# Substitutions in a minibinder against an NTP pyrophosphatase

The target was an NTP pyrophosphatase (non-canonical NTP hydrolase) from Micrococcales.

Target sequence: MVESRRNSIAVGARGYGARVELSEYADRIDHISAGYSRAYDVDRTPEWVLLKLTEEVGELAQAWLTASGQGRDRGLDDQQKEQALAAEWADAIGMLLVFARRTGIDVDRAIADKWLHWESVHGAAGQAR

Starting binder sequence: SEAEKKRNKKLMKQIKKNLKLDYDILDDILDPKKKKKMKKVRKRIDKLEKAVDKSDGSNILKLIRENFSIFRSVLIVAFQ

Predicted complex (target, then binder):
């Protein structure tokens, strides 16, 4: 008889060969964003989320101008530049995930249909040589 | 409705924040060959900012579309 006691194994026995799925990131980040919505009295309409995403991509672009030496010297060392890029990238991804949750996009399926389909065309076939 | 007016005000506030960032990105561009393009984009930013200040929100989708168009232009100038 196979014993299944979810609550008795929840702590030390989780069989994670697992990574966090993109959809779990979307759920967790949307939850955080809902807290922001309440704190700042913002209705997270798709339009607002797209405007917010525009801000985050602009900040990412600005961080890249700084990191690549194409913009003003802002007095940052290399580690600070790398940290700024990662932070703005994370903000941009976060807004894309919030947009998906607000509009009902299934992030795993959308990526599979649009990008992973090409693995069988460009990836595995090329490697078979 | 009152909820729609409040929502539109928050959208317009975000547009103005985006426009301030657009100016800041343009100020980071040091290439003197881009001066004419930057001046043209700055004029568009100023025009939209004024349109947002005058708006009652009834044209919110038009304002949002122009904000996206300006942002595209800013990135083209920055990285072209």
């Amino acid at each position: 008889m196979v014993e299944s006691r979810r609550n008795s194994i929840a702590v030390g026995a989780r069989g994670y060969g697992a990574r966090v799925e993109l959809s779990e990131y979307a759920d967790r980040i949307d939850h955080i964003s809902a807290g922001y919505s309440r704190a700042y009295d913002v209705d997270r309409t798709p339009e607002w989320v797209l405007l917010k995403l525009t801000e985050e991509v602009g900040e990412l672009a600005q961080a890249w101008l700084t990191a690549s030496g194409q913009g003003r010297d802002r007095g940052l060392d290399d580690q600070q530049k790398e940290q700024a890029l990662a932070a703005e990238w994370a903000d941009a991804i976060g807004m894309l995930l919030v947009f998906a949750r607000r509009t009902g996009i299934d992030v795993d399926r959308a990526i599979a249909d649009k990008w992973l389909h090409w693995e069988s065309v460009h990836g595995a076939a090329g490697q078979a040589r | 409705s009152e909820a729609e007016k409040k929502r539109n005000k928050k959208l317009m506030k975000q547009i103005k924040k985006n426009l301030k960032l657009d100016y800041d990105i343009l100020d980071d561009i040091l290439d003197p060959k881009k001066k004419k393009k930057m001046k043209k984009v700055r004029k568009r930013i100023d025009k939209l900012e004024k349109a947002v200040d005058k708006s009652d929100g009834s044209n919110i989708l038009k304002l949002i579309r122009e904000n996206f168009s300006i942002f595209r232009s800013v990135l083209i100038v920055a990285f072209q």

All structures and changes in binding described here were predicted by computation, and none was measured.

Step 1. The starting binder, the first baseline, received K6N and F68V. Its K6 had formed a salt bridge with target D41, and F68 had rested against target L50 and L51. The predicted outcome for binding was essentially no change. N6 hydrogen-bonded to D41, while V68 made no lasting contact. New hydrogen bonds from binder K10 to the backbone of target Y40 and D41 may have offset the losses. Neither substitution was kept.

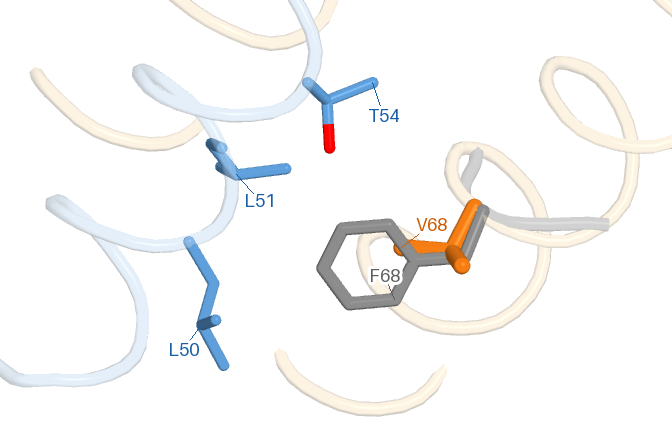
F68V beside target L50, L51 and T54, with the old side chain gray, the new one orange and target residues blue. Here and below, any dashes link polar atoms that lie close in one sampled model; only those that persist from model to model count as bonds in the text.

Step 2. L61P replaced a leucine in binder helix 3 that had only grazed target E47. Relative to the baseline, the variant did essentially nothing to predicted binding. The proline had no stable contact with the target, suggesting that the leucine's touch had contributed little. The baseline stood.

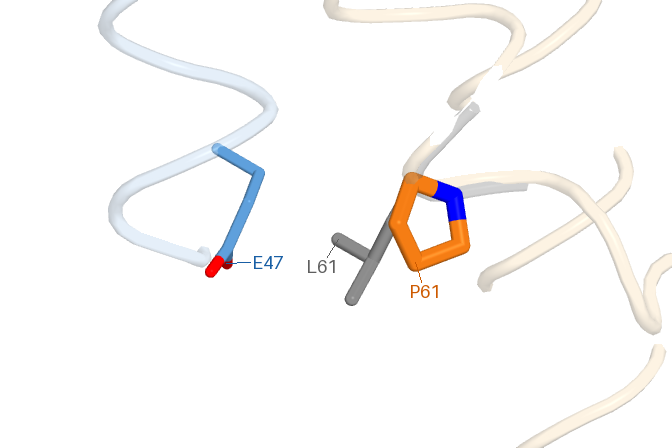
L61P near target E47.

Step 3. N67H and L75M altered two helix 3 residues that had barely reached target L51 and A61, respectively. When introduced together, they improved predicted binding. H67 packed against target L51 and T54, and M75 against A61. Binder I64 and F68 lost their packing on L51, while binder K10 gained a hydrogen bond to the backbone of target Y40. Both new side chains probably filled space better, but their contributions could not be separated. The pair entered the baseline.

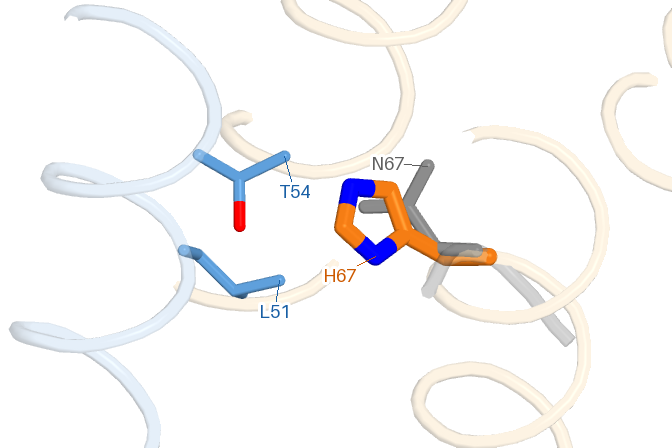
N67H with target L51 and T54.

Step 4. The binder was given I64V, shortening a side chain that had lain against target E47. The outcome was a decline in computed binding. V64 held no steady contact, although binder F68 returned to target L51. Valine was probably too short to reach E47, and the baseline retained isoleucine.

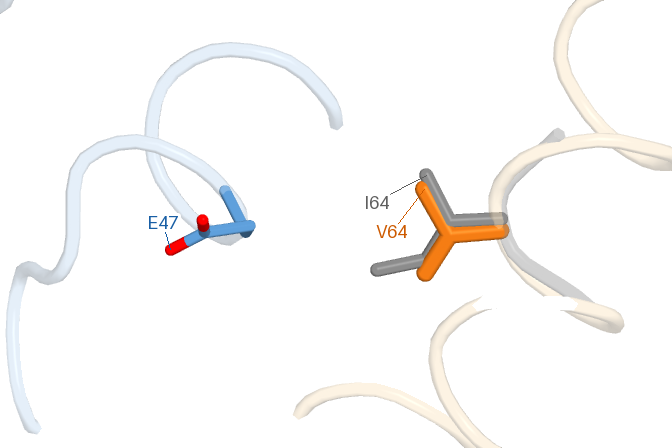
I64V beside target E47.

Step 5. K10N was combined with L61P. Binder K10 had hydrogen-bonded to the backbone of target Y40, whereas L61 had no regular partner. The variant's predicted effect was to improve binding over the baseline. N10 hydrogen-bonded to the backbone of target D41 and D43, and P61 remained out of contact. Binder K6, I25 and F68 gained packing on target V42, Q62 and L51, respectively. Since L61P alone had been neutral earlier, the likelier cause was the short asparagine amide fitting this target loop. Both substitutions were carried forward.

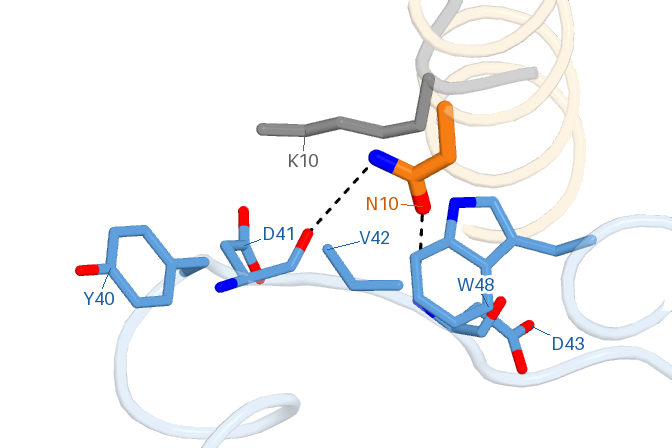
K10N with target Y40, D41, V42, D43 and W48.

Step 6. A78V enlarged a helix 3 residue that had just brushed target L65. In this binder, it had no appreciable effect on modelled binding. V78 packed against L65, but binder K6 left target V42 and binder N10 lost its bond to target D41. Gain and loss may have cancelled, and alanine was retained.

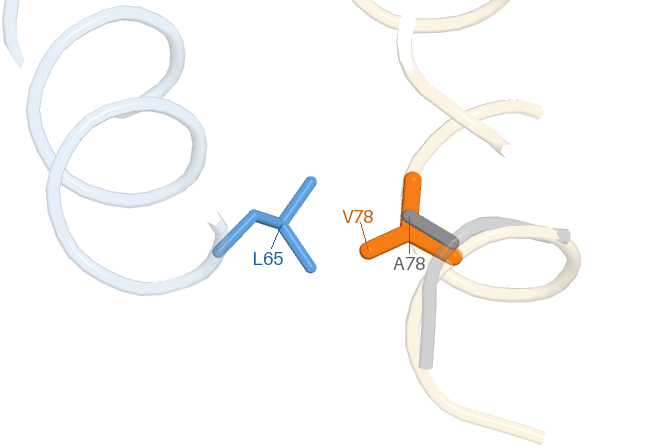
A78V next to target L65.

Step 7. Two substitutions were made, L11S and F79M. Binder L11 had nestled against target E47, W48 and L51, and binder F79 against target A61, W64 and L65. The predicted result was weaker binding. S11 only skimmed W48 and L51, and M79 kept A61 alone. Lost hydrophobic packing at either site could explain the decline. The pair was discarded.

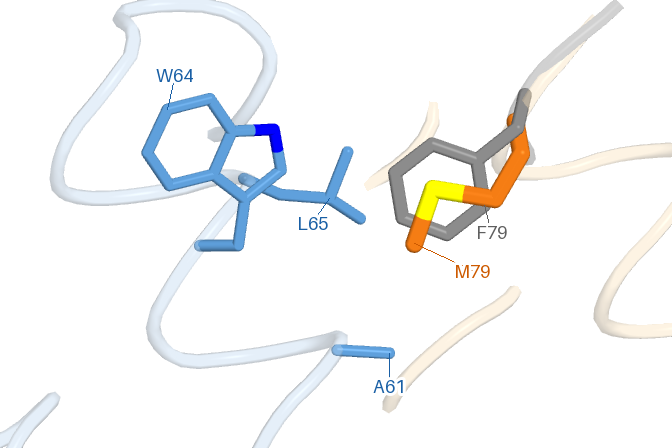
F79M with target A61, W64 and L65.

Step 8. L11V and Q14L both lay in helix 1. Binder L11 had contacted target E47, W48 and L51, while Q14 had packed against target L51 and K52 and hydrogen-bonded to target E55. Relative to the baseline, the variant greatly reduced predicted binding. V11 retained only a faint touch on L51, and L14 added W48 but could not hydrogen-bond to E55. The added packing apparently did not repay these losses, and neither substitution was kept.

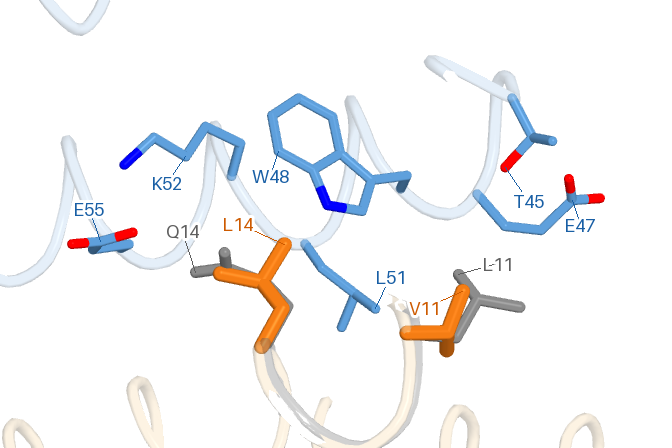
Q14L and L11V among target E47, W48, L51, K52 and E55.

Step 9. L21F changed a helix 1 leucine lying across target E55, G58 and E59, and L30M a loop leucine touching target G71 and R72. Once introduced, they severely impaired modelled binding. F21 exchanged E55 for target Q62, which binder I25 ceased to contact, and M30 scarcely reached R72. The ring may have been too bulky for the close approach over G58, though its effect was not isolated. The baseline was unchanged.

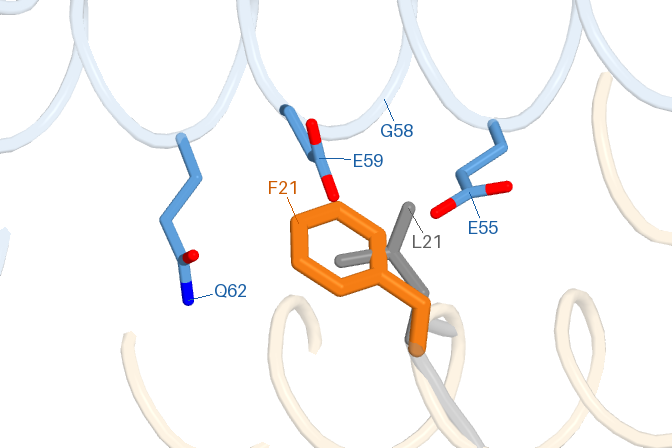
L21F with target E55, G58, E59 and Q62.

Step 10. The binder received K6A and A78S. Its K6 had packed against target D41 and V42, forming a salt bridge with D41, and A78 had lightly touched target L65. The outcome for predicted binding was a decline. A6 lost those contacts, whereas S78 touched L65 much as before. Losing the lysine's grip on the loop was a plausible cause, although serine also favors helices less than alanine does. Both were dropped.

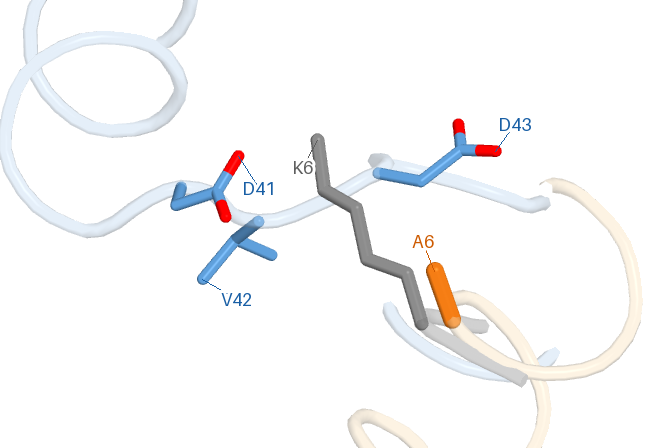
K6A beside target D41, V42 and D43.

Step 11. M75R replaced the binder methionine resting on target A61. Its effect, relative to the baseline, was to reduce computed binding sharply. R75 found no stable partner, and binder K6, N10 and I25 each lost a contact. A charged group was probably ill suited to the nonpolar surface at A61. Methionine stayed.

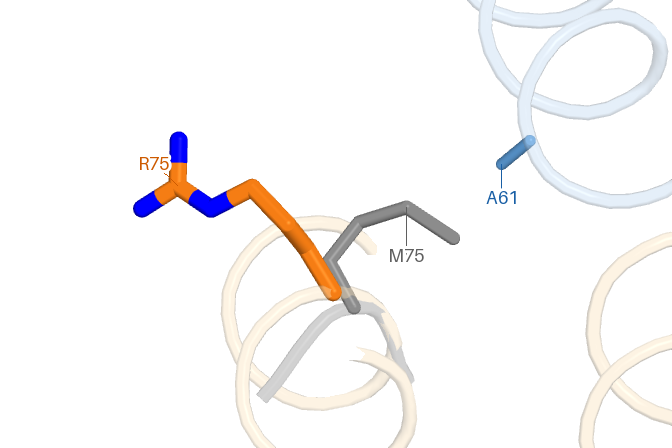
M75R near target A61.

Step 12. H67M exchanged the binder histidine that had packed against target L51 and T54. When placed in this binder, it greatly impaired predicted binding. M67 kept L51 but lost T54, and several helix 1 contacts lapsed, although binder I64 gained L51. Since the original asparagine had also missed T54, the compact, polar ring seemed best shaped to span both residues. Histidine was retained.

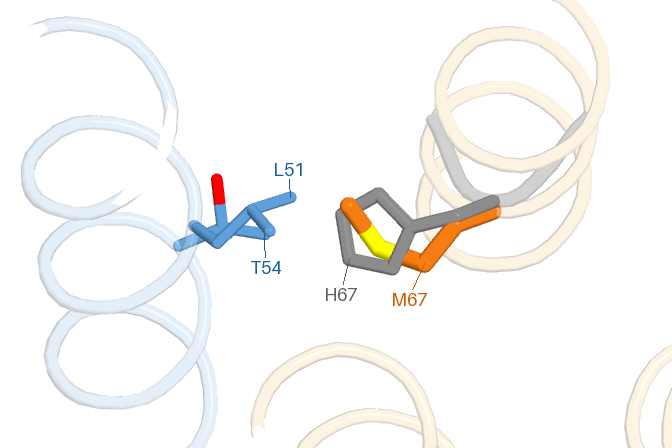
H67M with target L51 and T54.

Step 13. The substitution I64M was made where the binder's isoleucine had contacted target E47. The outcome was an improvement in predicted binding. M64 reached both E47 and target L51, and binder N10 gained packing on target V42. Together with the valine result, this suggested that position 64 rewarded reach. M64 joined the baseline.

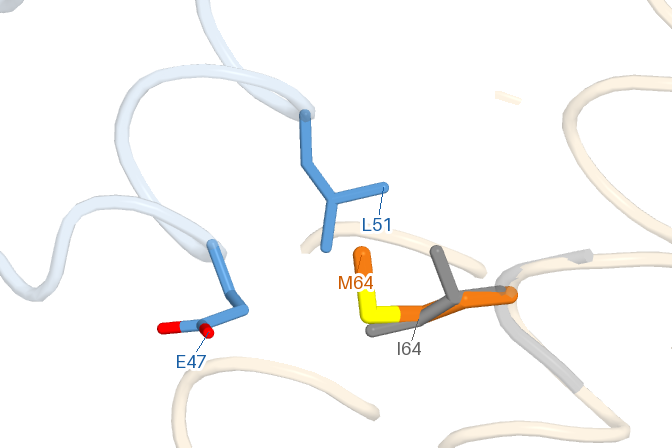
I64M with target E47 and L51.

Step 14. N10A was paired with Q14F. Binder N10 had bonded to the backbone of target D41 and D43 and touched V42, while binder Q14 had engaged target L51, K52 and E55. Against the baseline, the variant greatly lowered expected binding. A10 lost hold of the loop, and F14 contacted only target W48 and L51. Farther along the helix, binder D24 lost its hydrogen bond to target Q62 and salt bridges to target R72 and R74. This broad loss of polar contacts probably explained the result. Neither substitution was kept.

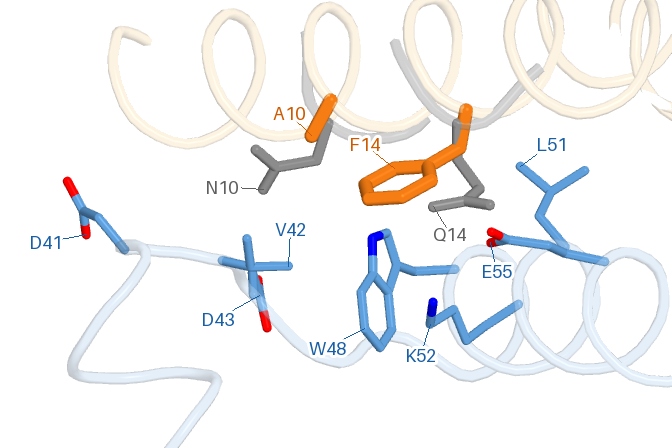
Q14F and N10A with target D41, V42, D43, W48, L51, K52 and E55.

Step 15. L11V and L30D replaced two binder leucines, the first packed against target E47, W48 and L51, the second by now only grazing target G71 and R72. Introduced together, they impaired predicted binding. V11 kept W48 and L51 but lost E47, and D30 had no lasting contact. Binder N10 and D28 also lost hydrogen bonds to the target backbone. The shorter, branched valine probably filled the site less well. The baseline stood.

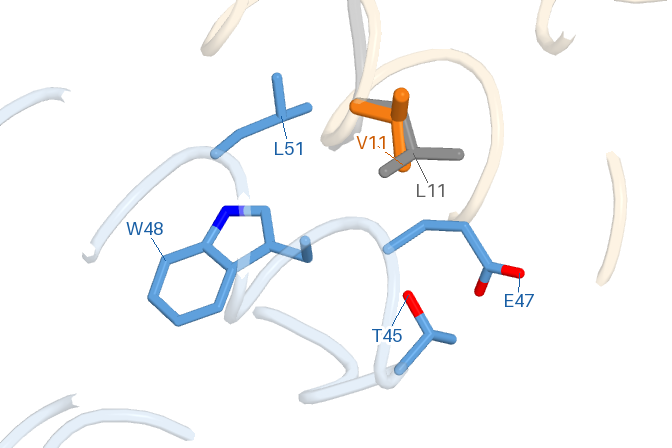
L11V with target T45, E47, W48 and L51.

Step 16. The binder was given Q14Y and F79V. Its Q14 had contacted target L51, K52 and E55, and F79 had covered target A61, W64 and L65. The outcome was a large decline in modelled binding. Y14 packed against target W48, L51 and K52 without bonding to E55, and V79 fell out of contact. Either the missing hydrogen bond or the uncovered hydrophobic patch could have been responsible. Both substitutions were discarded.

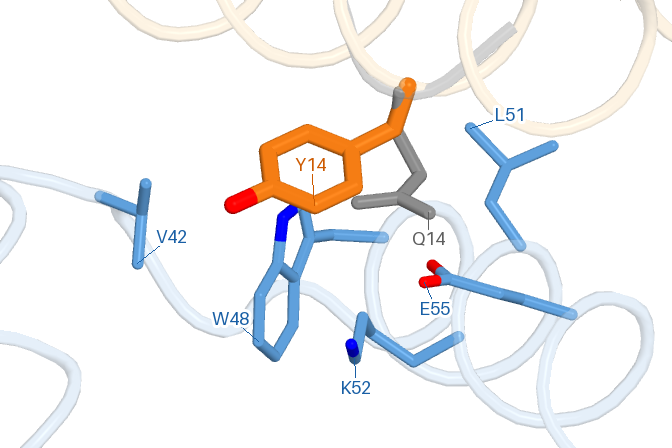
Q14Y among target V42, W48, L51, K52 and E55.

Step 17. K6F and Q14E replaced the binder's salt-bridge partner for target D41 and a hydrogen-bond partner for target E55, respectively. Compared with the baseline, the variant reduced predicted binding. F6 lay along target D41, V42 and D43 without a salt bridge. E14 packed against target W48, L51 and K52 and paired with the charge of K52, but sat close to the negative E55. Repulsion there and the lost bridge to D41 may have outweighed the gains. The pair was not adopted.

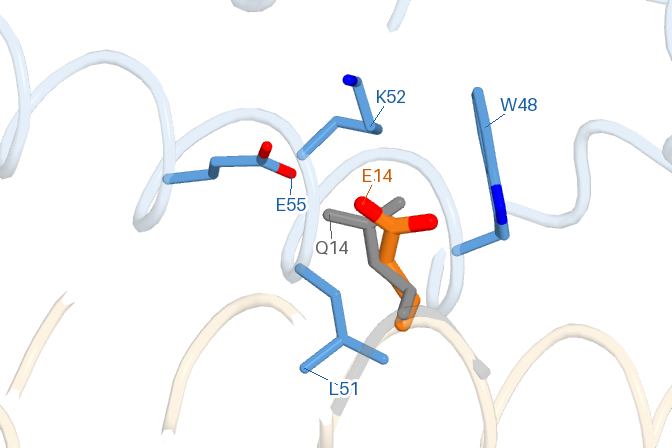
Q14E with target W48, L51, K52 and E55.

Step 18. I15M was combined with L30D. Binder I15 had packed against target L51, and L30 had brushed target G71 and R72. In this binder, the pair left predicted binding about the same. M15 preserved the L51 contact, and D30 had no steady partner. The apparent tolerance of L30D pointed to L11V as the likelier cause of the decline in step 15. The baseline was retained.

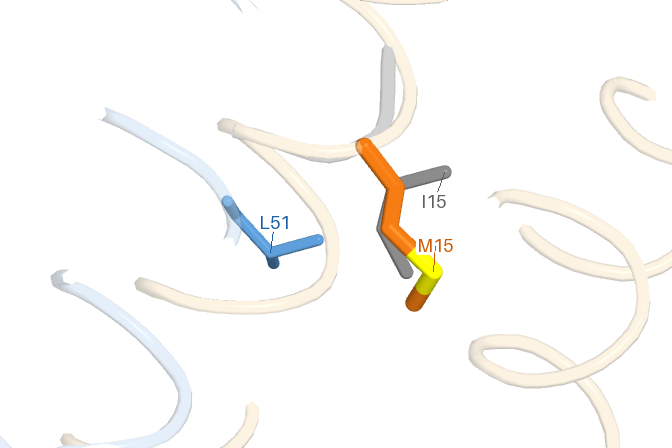
I15M beside target L51.

The best design was the baseline established in step 13, carrying K10N, L61P, I64M, N67H and L75M. It was predicted to bind far better than the starting binder, and its interface was modelled with confidence.

Final sequence: SEAEKKRNKNLMKQIKKNLKLDYDILDDILDPKKKKKMKKVRKRIDKLEKAVDKSDGSNIPKLMREHFSIFRSVMIVAFQ

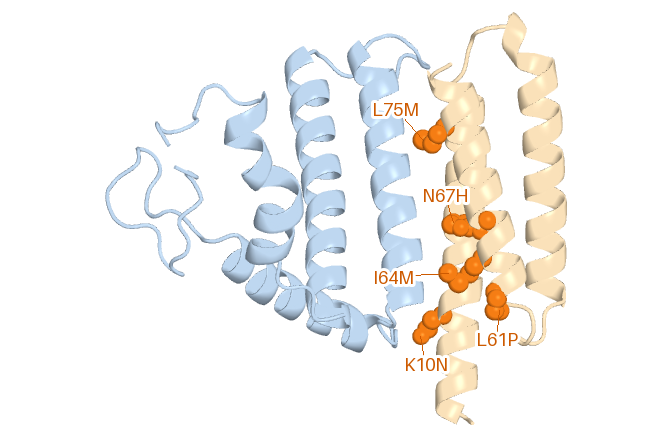
The final complex, with the target pale blue, the binder pale orange and side chains that differ from the start as orange spheres.

On binder helix 1, the predictions favored polar partners for the target's D41 to D43 loop: K6 and R7 for its acidic side chains and asparagine at 10 for its backbone. They also favored leucine at 11 against target W48 and L51, glutamine at 14 to hydrogen-bond with target E55, and leucine at 21 over target G58. Binder D24 and D28 supplied negative charges for target R72 and R74. These preferences were inferences, since positions 7, 24 and 28 were never varied and the others changed only in pairs.

On helix 3, the predictions favored side chains with enough reach to pack along the target helix: methionine at 64 and 75, histidine at 67 and phenylalanine at 79, alongside the unvaried F71. Positions 15, 30 and 61 appeared more tolerant. The changes to avoid, on these predictions, were shortening 11, 64 or 79, placing arginine at 75 or methionine at 67, and probably enlarging 21 or trading the hydrogen bond at 14 for extra packing.